Substitutions in a minibinder against a BTB/POZ domain-containing protein

Target, a BTB/POZ domain-containing protein from Mesangiospermae (possibly a single domain of it): MLDEAIHADLTIITADGTLKAHKAVLSATSPAFQASYHDSSEVKESSTIHIEEMSQESCTALLSYMYGTIKPGDFWKHRLALLGAANKYDIGDLKDACEESLLEDLNSGNVLERLNEAWLYQLQKLKKGCFTFLFDFGKIYDVREEINTFFRHADRDLMLEMFQEVLTIWK

Starting design, a 78-residue minibinder: HSSEERRLARIEAKLEERRRLLRRMMESFVRDNRSSSEDDEEADPSGEDDNEELAALLIAFLELYAEEKFLRRLRRRQ

In silico complex, binder last:
Amino acid sequence: MLDEAIHADLTIITADGTLKAHKAVLSATSPAFQASYHDSSEVKESSTIHIEEMSQESCTALLSYMYGTIKPGDFWKHRLALLGAANKYDIGDLKDACEESLLEDLNSGNVLERLNEAWLYQLQKLKKGCFTFLFDFGKIYDVREEINTFFRHADRDLMLEMFQEVLTIWK
Amino acid sequence: HSSEERRLARIEAKLEERRRLLRRMMESFVRDNRSSSEDDEEADPSGEDDNEELAALLIAFLELYAEEKFLRRLRRRQ
């Protein structure tokens, strides 16, 4: 179908490479980019943007999403990077898709990382799913050492929210 | 069967006593930290030492909650 480089007017600098893209596609899928072009002539005239928090591979997955060509395997592999980008660029449907995907494979090995992601990006469904997992019978013993380290470094507001949830569940 | 029921009742009473204690401690923490959070305009996000006692408290609750759920499942089978 359409080659992403044909008539490209934007260069994206990533952590380990560059990509070519079309401003119109980014504006169509991202209110943050749409607002930038509308509000600032300097951004509108710029031919280069920096997404240096993403690898070239993960940024390719982001572009594939924006162009409507992303494959399920690439989505799955890059879910966390795509979640960060969706939050940064205000791509609500991608943010929701990432959240639902992260809920589907919760386990003892990832639940704490995912709770931190849910707190950072204000993902209410994922946060509640992580609490439900941790409050399930016996699960706290599976992550005993990890959860102690996690809580020592957790944001104090997250700790407060967990205490409030505990008080609600266990009357 | 009567001896087993008395043993389970004692375990449940002990857990209930610990639950009430932990609940009071958590309620005090929520009250104290809600006030502190509202007054602290330049909060230090790296308060690791402040979280250790809170982490121990939350972990103690989650373990006790799991024990209570286990005991409820045992009673249903009897």

The site is a largely helical surface near the C-terminus of the target sequence, from about L134 to K171. It presents hydrophobic side chains, including F135, F151, F163, V166, L167 and W170, alongside the basic residues R144, R152 and R156. The binder meets it with helix 1 and helix 2. Below, residues numbered above 100 are the target's, and all others are the binder's. All structures and outcomes described here are computed predictions, and none is a laboratory measurement.

1. E63->Q removes a negative charge from helix 2, where the glutamate lies against target I140, Y141 and R144 and forms a salt bridge with R144. Compared with the starting design, the substitution likely leaves complex formation unaffected. Q63 touches only Y141, and binder N51 loses its hydrogen bond to the F151 backbone. The salt bridge seems to contribute little, and the starting design is retained.

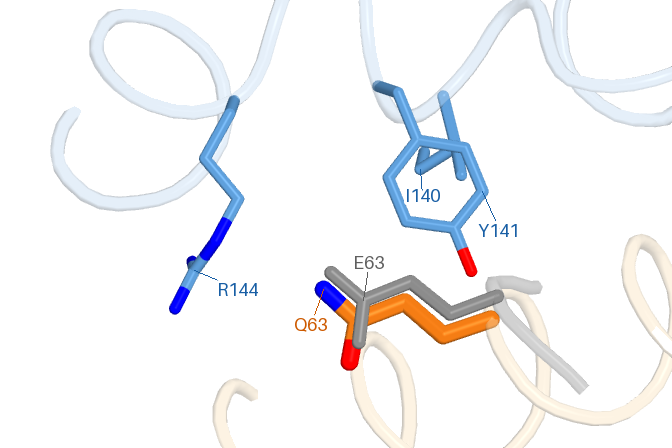
E63->Q is shown with the old side chain in gray, the new one in orange, and target I140, Y141 and R144 in blue. Dashes in these pictures mark polar contacts in a single prediction; the text follows the consensus of the predictions, so the two can differ.

2. L54->M replaces a helix 2 leucine that rests on target M159 and F163. Introducing it is predicted to raise binding to the target. M54 keeps both partners and also reaches L160, perhaps because the longer, unbranched side chain adapts better to this hydrophobic patch. Contacts shift elsewhere too, including a new hydrogen bond from binder R19 to the W170 backbone. This variant becomes the best design so far.

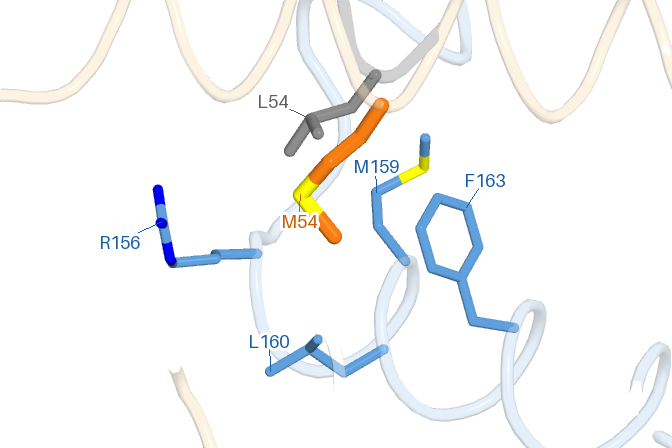
L54->M is shown with target R156, M159, L160 and F163.

3. F61->Y adds a hydroxyl to a helix 2 ring that touches target F135, V166 and W170. Under this substitution, the modelled affinity moves upward. Y61 stays against V166 and W170, exchanges F135 for L167, and forms a hydrogen bond to the W170 backbone. Tyrosine plausibly suits a hydrophobic spot that has a backbone polar group within reach, although new contacts elsewhere, such as binder L15 with W170, may also help. Y61 is carried forward with M54.

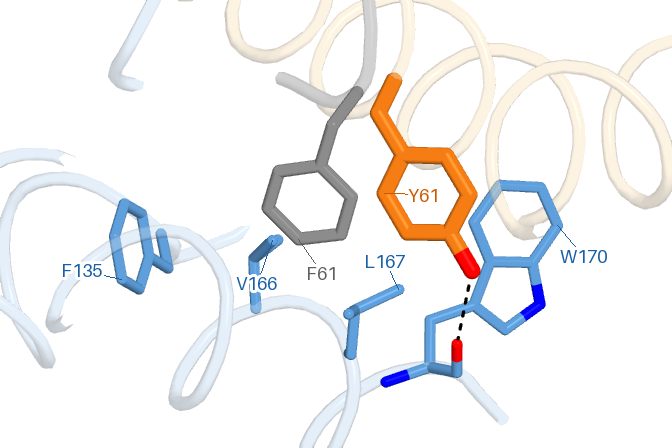
F61->Y is shown with target F135, V166, L167 and W170.

4. E27->L puts a hydrophobic side chain on helix 1, where the glutamate only grazes target L167. In predicted binding, this variant is essentially no different from the best design so far. L27 makes fuller contact with L167, but binder R23, M26 and Y61 already touch that residue, so there may be little left to gain. E27 stays.

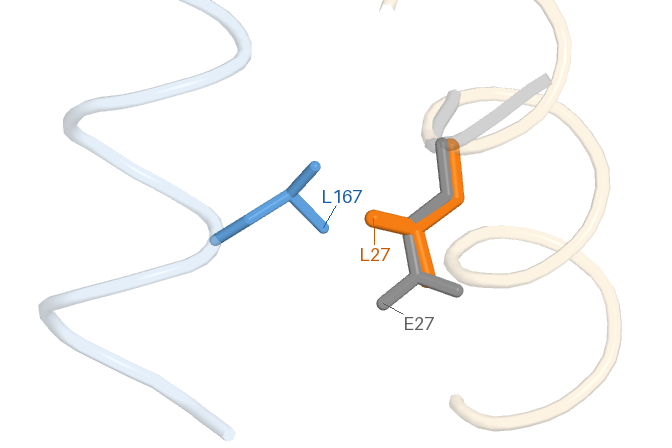
E27->L is shown beside target L167.

5. L58->F enlarges a helix 2 residue seated among target F151, M162, F163 and V166. With this substitution, the binder is expected to bind the target more avidly. F58 retains those neighbors and extends to I147, while binder M54 gains contact with F151. The ring probably fills this hydrophobic hollow more completely than leucine, and it has aromatic partners in F151 and F163. F58 joins M54 and Y61 in the best design so far.

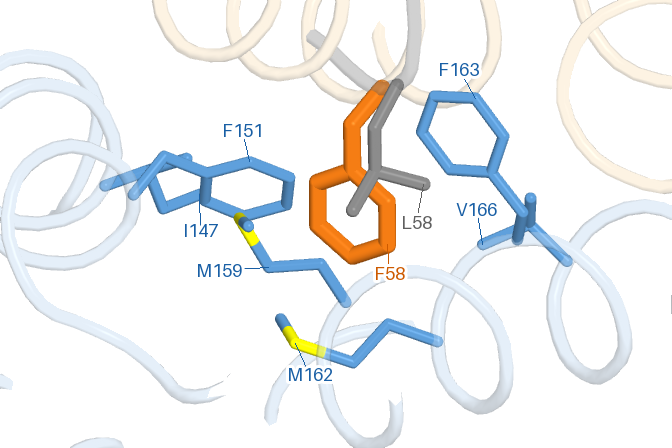
L58->F is shown with target I147, F151, M159, M162, F163 and V166.

6. L62->M alters a helix 2 residue in contact with target F135, I140 and V166. For this variant, computed affinity stays level with that of the best design so far. M62 meets the same residues, which suggests that either aliphatic side chain covers the patch adequately. Unlike methionine at position 54, it finds no additional partner. L62 is kept.

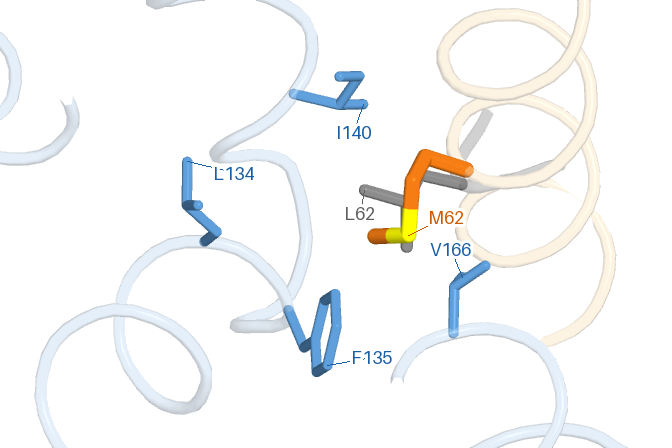
L62->M is shown with target L134, F135, I140 and V166.

7. E63->Q is now made in the L54->M + F61->Y + L58->F background, where E63 touches target I140 and Y141 and pairs with R144. The substitution likely has no appreciable effect on complex formation. Q63 gives up the salt bridge but remains against I140 and Y141. As in variant 1, a neutral side chain of similar shape appears sufficient, possibly because the cost of desolvating the charges offsets their attraction. E63 is retained.

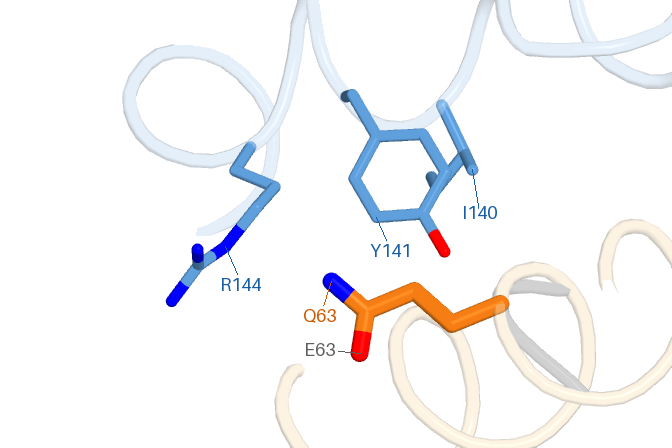
E63->Q is shown with target I140, Y141 and R144.

8. Y61->N puts a small amide in place of the ring that contacts target V166, L167 and W170 and hydrogen-bonds to the W170 backbone. Introducing it is predicted to lower binding sharply. N61 only brushes V166 and W170, and the hydrogen bond is gone. On helix 1, L15 and R19 also lose interactions with the end of the target. Together with variant 3, this suggests that a polar group helps here only when a large ring carries it into place. Y61 stays.

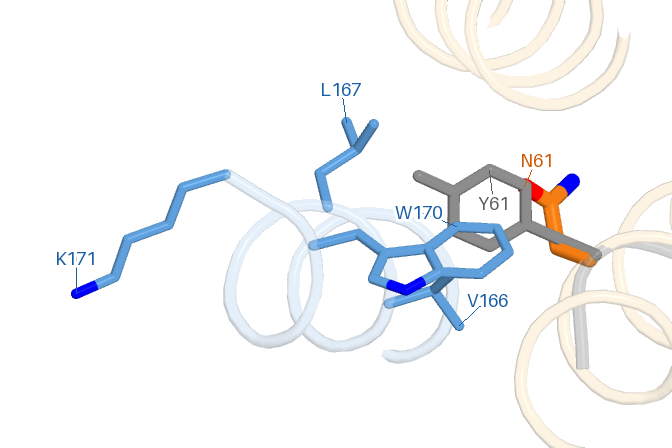
Y61->N is shown with target V166, L167, W170 and K171.

9. N51->R lengthens a helix 2 residue that touches target F151 and M159 and hydrogen-bonds to the F151 backbone. Under this substitution, the predicted affinity hardly moves. R51 preserves those interactions, adds a hydrogen bond to the A154 backbone and reaches R152. It also brings a positive charge close to target R156, and repulsion may cancel what the added contacts provide. The substitution is not adopted.

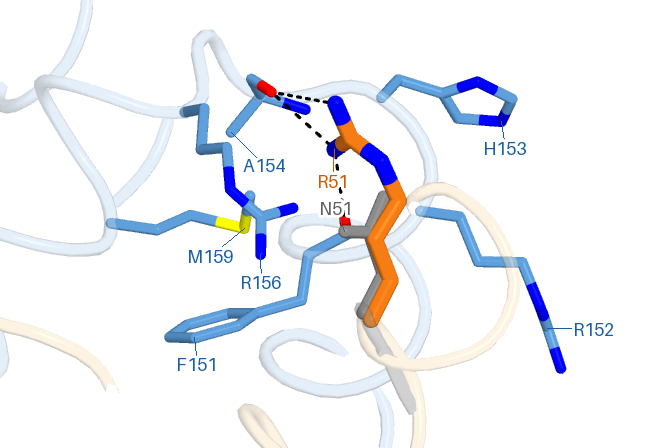
N51->R is shown with target F151, R152, H153, A154, R156 and M159.

10. Y65->N exchanges a helix 2 tyrosine lying against target I169 and W170 for asparagine. This variant is modelled as a weaker binder than the best design so far. N65 still meets W170 but no longer reaches I169, and binder Y61 and L62 lose contact with L167 and V166, respectively. The ring probably both covers target surface and supports its neighbors, though the penalty is smaller than for asparagine at position 61. Y65 is kept.

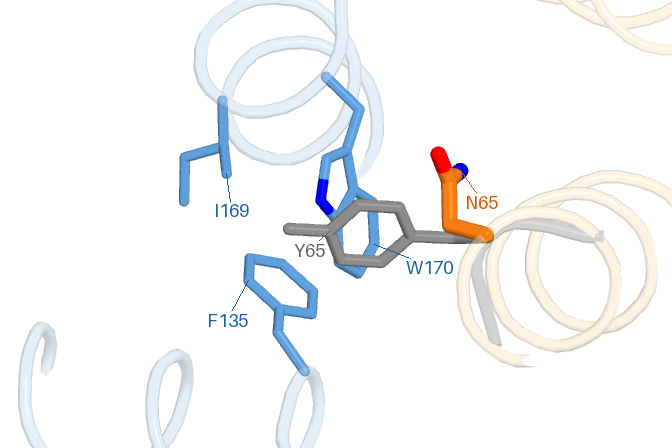
Y65->N is shown with target F135, I169 and W170.

11. A55->G removes a helix 2 methyl group that sits against target F151. With this substitution, the binder is expected to bind the target much as before. G55 makes only glancing contact with I147, N148 and F151. The methyl group may be dispensable because binder N51, M54 and F58 also cover F151. A55 remains.

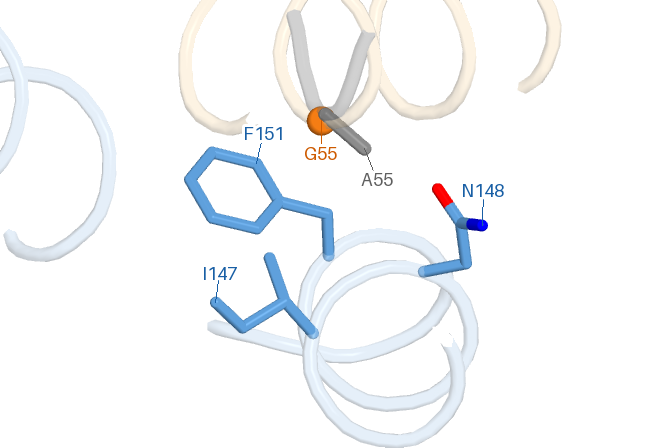
A55->G is shown with target I147, N148 and F151.

12. R23->L replaces a helix 1 arginine that lies along target L167 and K171 and hydrogen-bonds to the backbones of L167 and W170. For this variant, predicted affinity falls far below that of the best design so far. L23 keeps only the nonpolar contact with L167, and binder R19 loses its hydrogen bond to the K171 backbone. Hydrophobic contact alone appears insufficient, although this variant cannot separate the loss of charge from the loss of hydrogen bonds. R23 is retained.

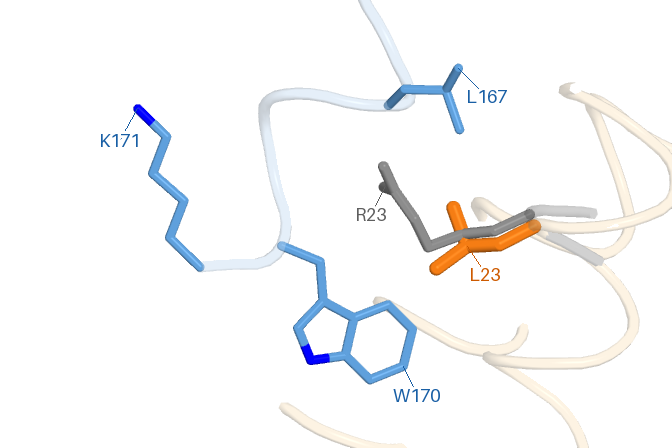
R23->L is shown with target L167, W170 and K171.

13. R23->K puts another basic residue in place of the same arginine, which engages target L167, W170 and K171. The substitution likely leaves complex formation about the same. K23 touches only L167 and makes none of the arginine's hydrogen bonds, and those from binder R19 and Y61 to the target backbone also disappear. Since leucine has the same direct contact and fares much worse, positive charge is probably what matters. It may complement the backbone carbonyls and the chain terminus at the end of the target's last helix. R23 stays.

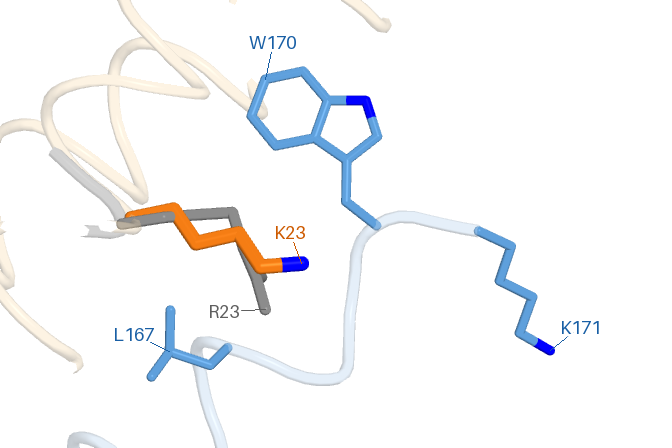
R23->K is shown with target L167, W170 and K171.

14. E63->K reverses the charge of the helix 2 residue that contacts target I140 and Y141 and forms a salt bridge with R144. Introducing it is predicted to reduce binding greatly. K63 retains only Y141. Loss of the salt bridge is an unlikely explanation by itself, because glutamine is tolerated in variants 1 and 7. More plausibly, a positive charge is unfavorable near R144. E63 is kept.

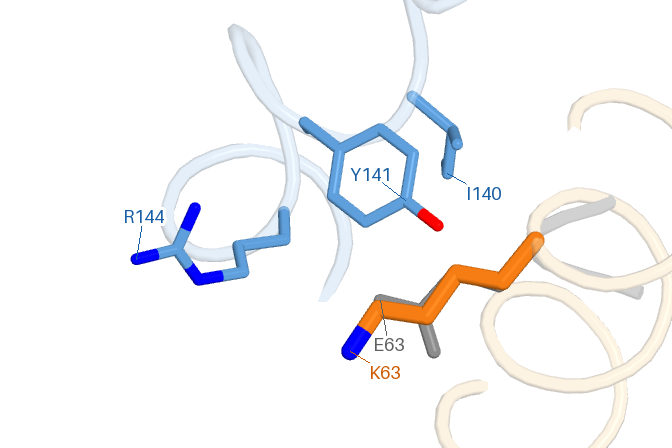
E63->K is shown with target I140, Y141 and R144.

15. F70->V shrinks a residue late in helix 2 that leans on F137, in a target loop. Under this substitution, the computed affinity is essentially unchanged. V70 still reaches F137, as do binder K69 and R73, so an aromatic ring seems unnecessary at this end of the interface. The substitution is not carried forward.

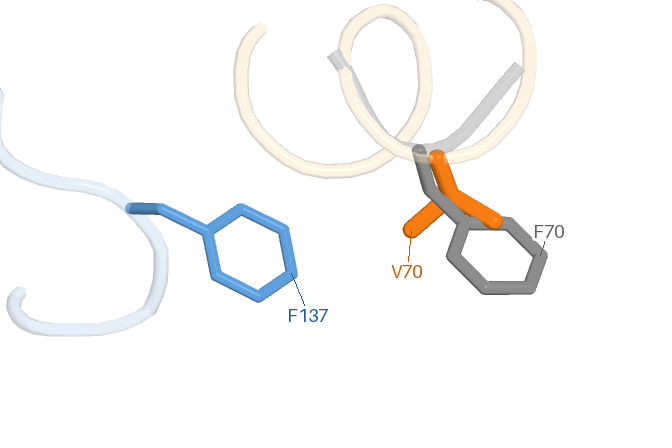
F70->V is shown beside target F137.

16. R23->D places a short acidic side chain on helix 1, where arginine touches target L167 and K171 and bonds to the L167 and W170 backbones. This variant is predicted to be a much weaker binder than the best design so far. D23 touches L167 without forming those bonds, and binder L15 and R19 lose interactions with the end of the target. A carboxylate would be poorly matched to backbone carbonyl oxygens, which fits the preference for positive charge inferred from leucine and lysine. R23 remains.

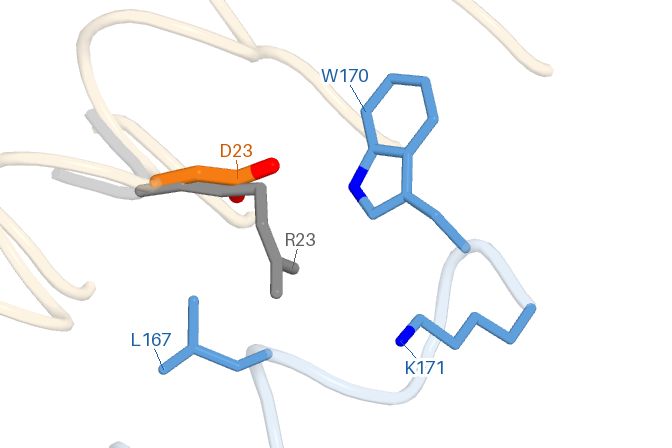
R23->D is shown with target L167, W170 and K171.

17. F58->V puts a small, branched side chain in place of the helix 2 ring that contacts target I147, F151, M162, F163 and V166. With this substitution, the binder is expected to bind far less avidly. The prediction yields no reliable arrangement of the complex, so the contacts of V58 cannot be described. The order of phenylalanine, then leucine, then valine suggests that this hollow needs bulk, and valine's low helix propensity may add to the cost. F58 is retained.

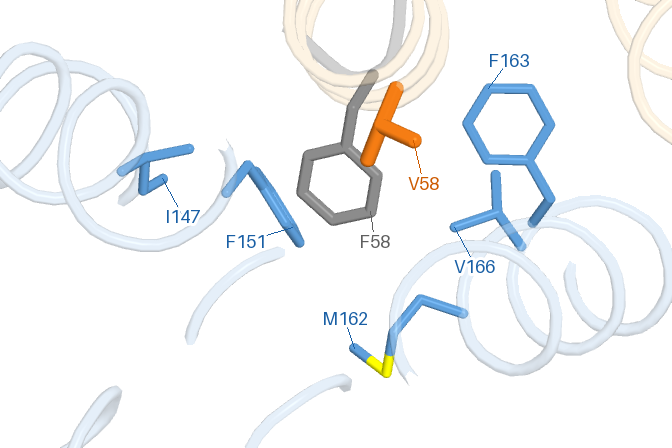
F58->V is shown with target I147, F151, M162, F163 and V166.

The best design overall is L54->M + F61->Y + L58->F. It is predicted to bind far better than the starting design, and its interface is modelled with confidence.

Final sequence: HSSEERRLARIEAKLEERRRLLRRMMESFVRDNRSSSEDDEEADPSGEDDNEEMAALFIAYLELYAEEKFLRRLRRRQ

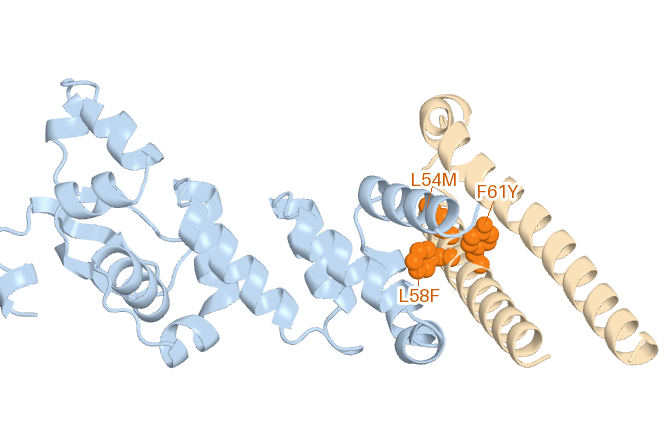
The whole final complex is shown with the target in pale blue, the binder in pale orange, and the side chains that differ from the start as orange spheres.

Against this target, the predictions favor a helix 2 face built from large hydrophobic side chains. Position 58 does best with phenylalanine among target I147, F151, M162, F163 and V166, and position 54 does better with methionine than leucine beside M159, L160 and F163. Near target W170, tyrosine is favored over phenylalanine at position 61, and over asparagine at both 61 and 65. Small side chains at 58, 61 and 65 are best avoided.

The predictions also favor suitable charges around this core. Binder position 23, facing the end of the target chain, calls for arginine or lysine and does poorly with leucine or aspartate. Position 63, near target R144, accepts glutamate or glutamine, but lysine should be avoided. Positions 27, 51, 55, 62 and 70 each tolerate the one alternative tried, so an added contact or hydrogen bond does not by itself imply stronger predicted binding.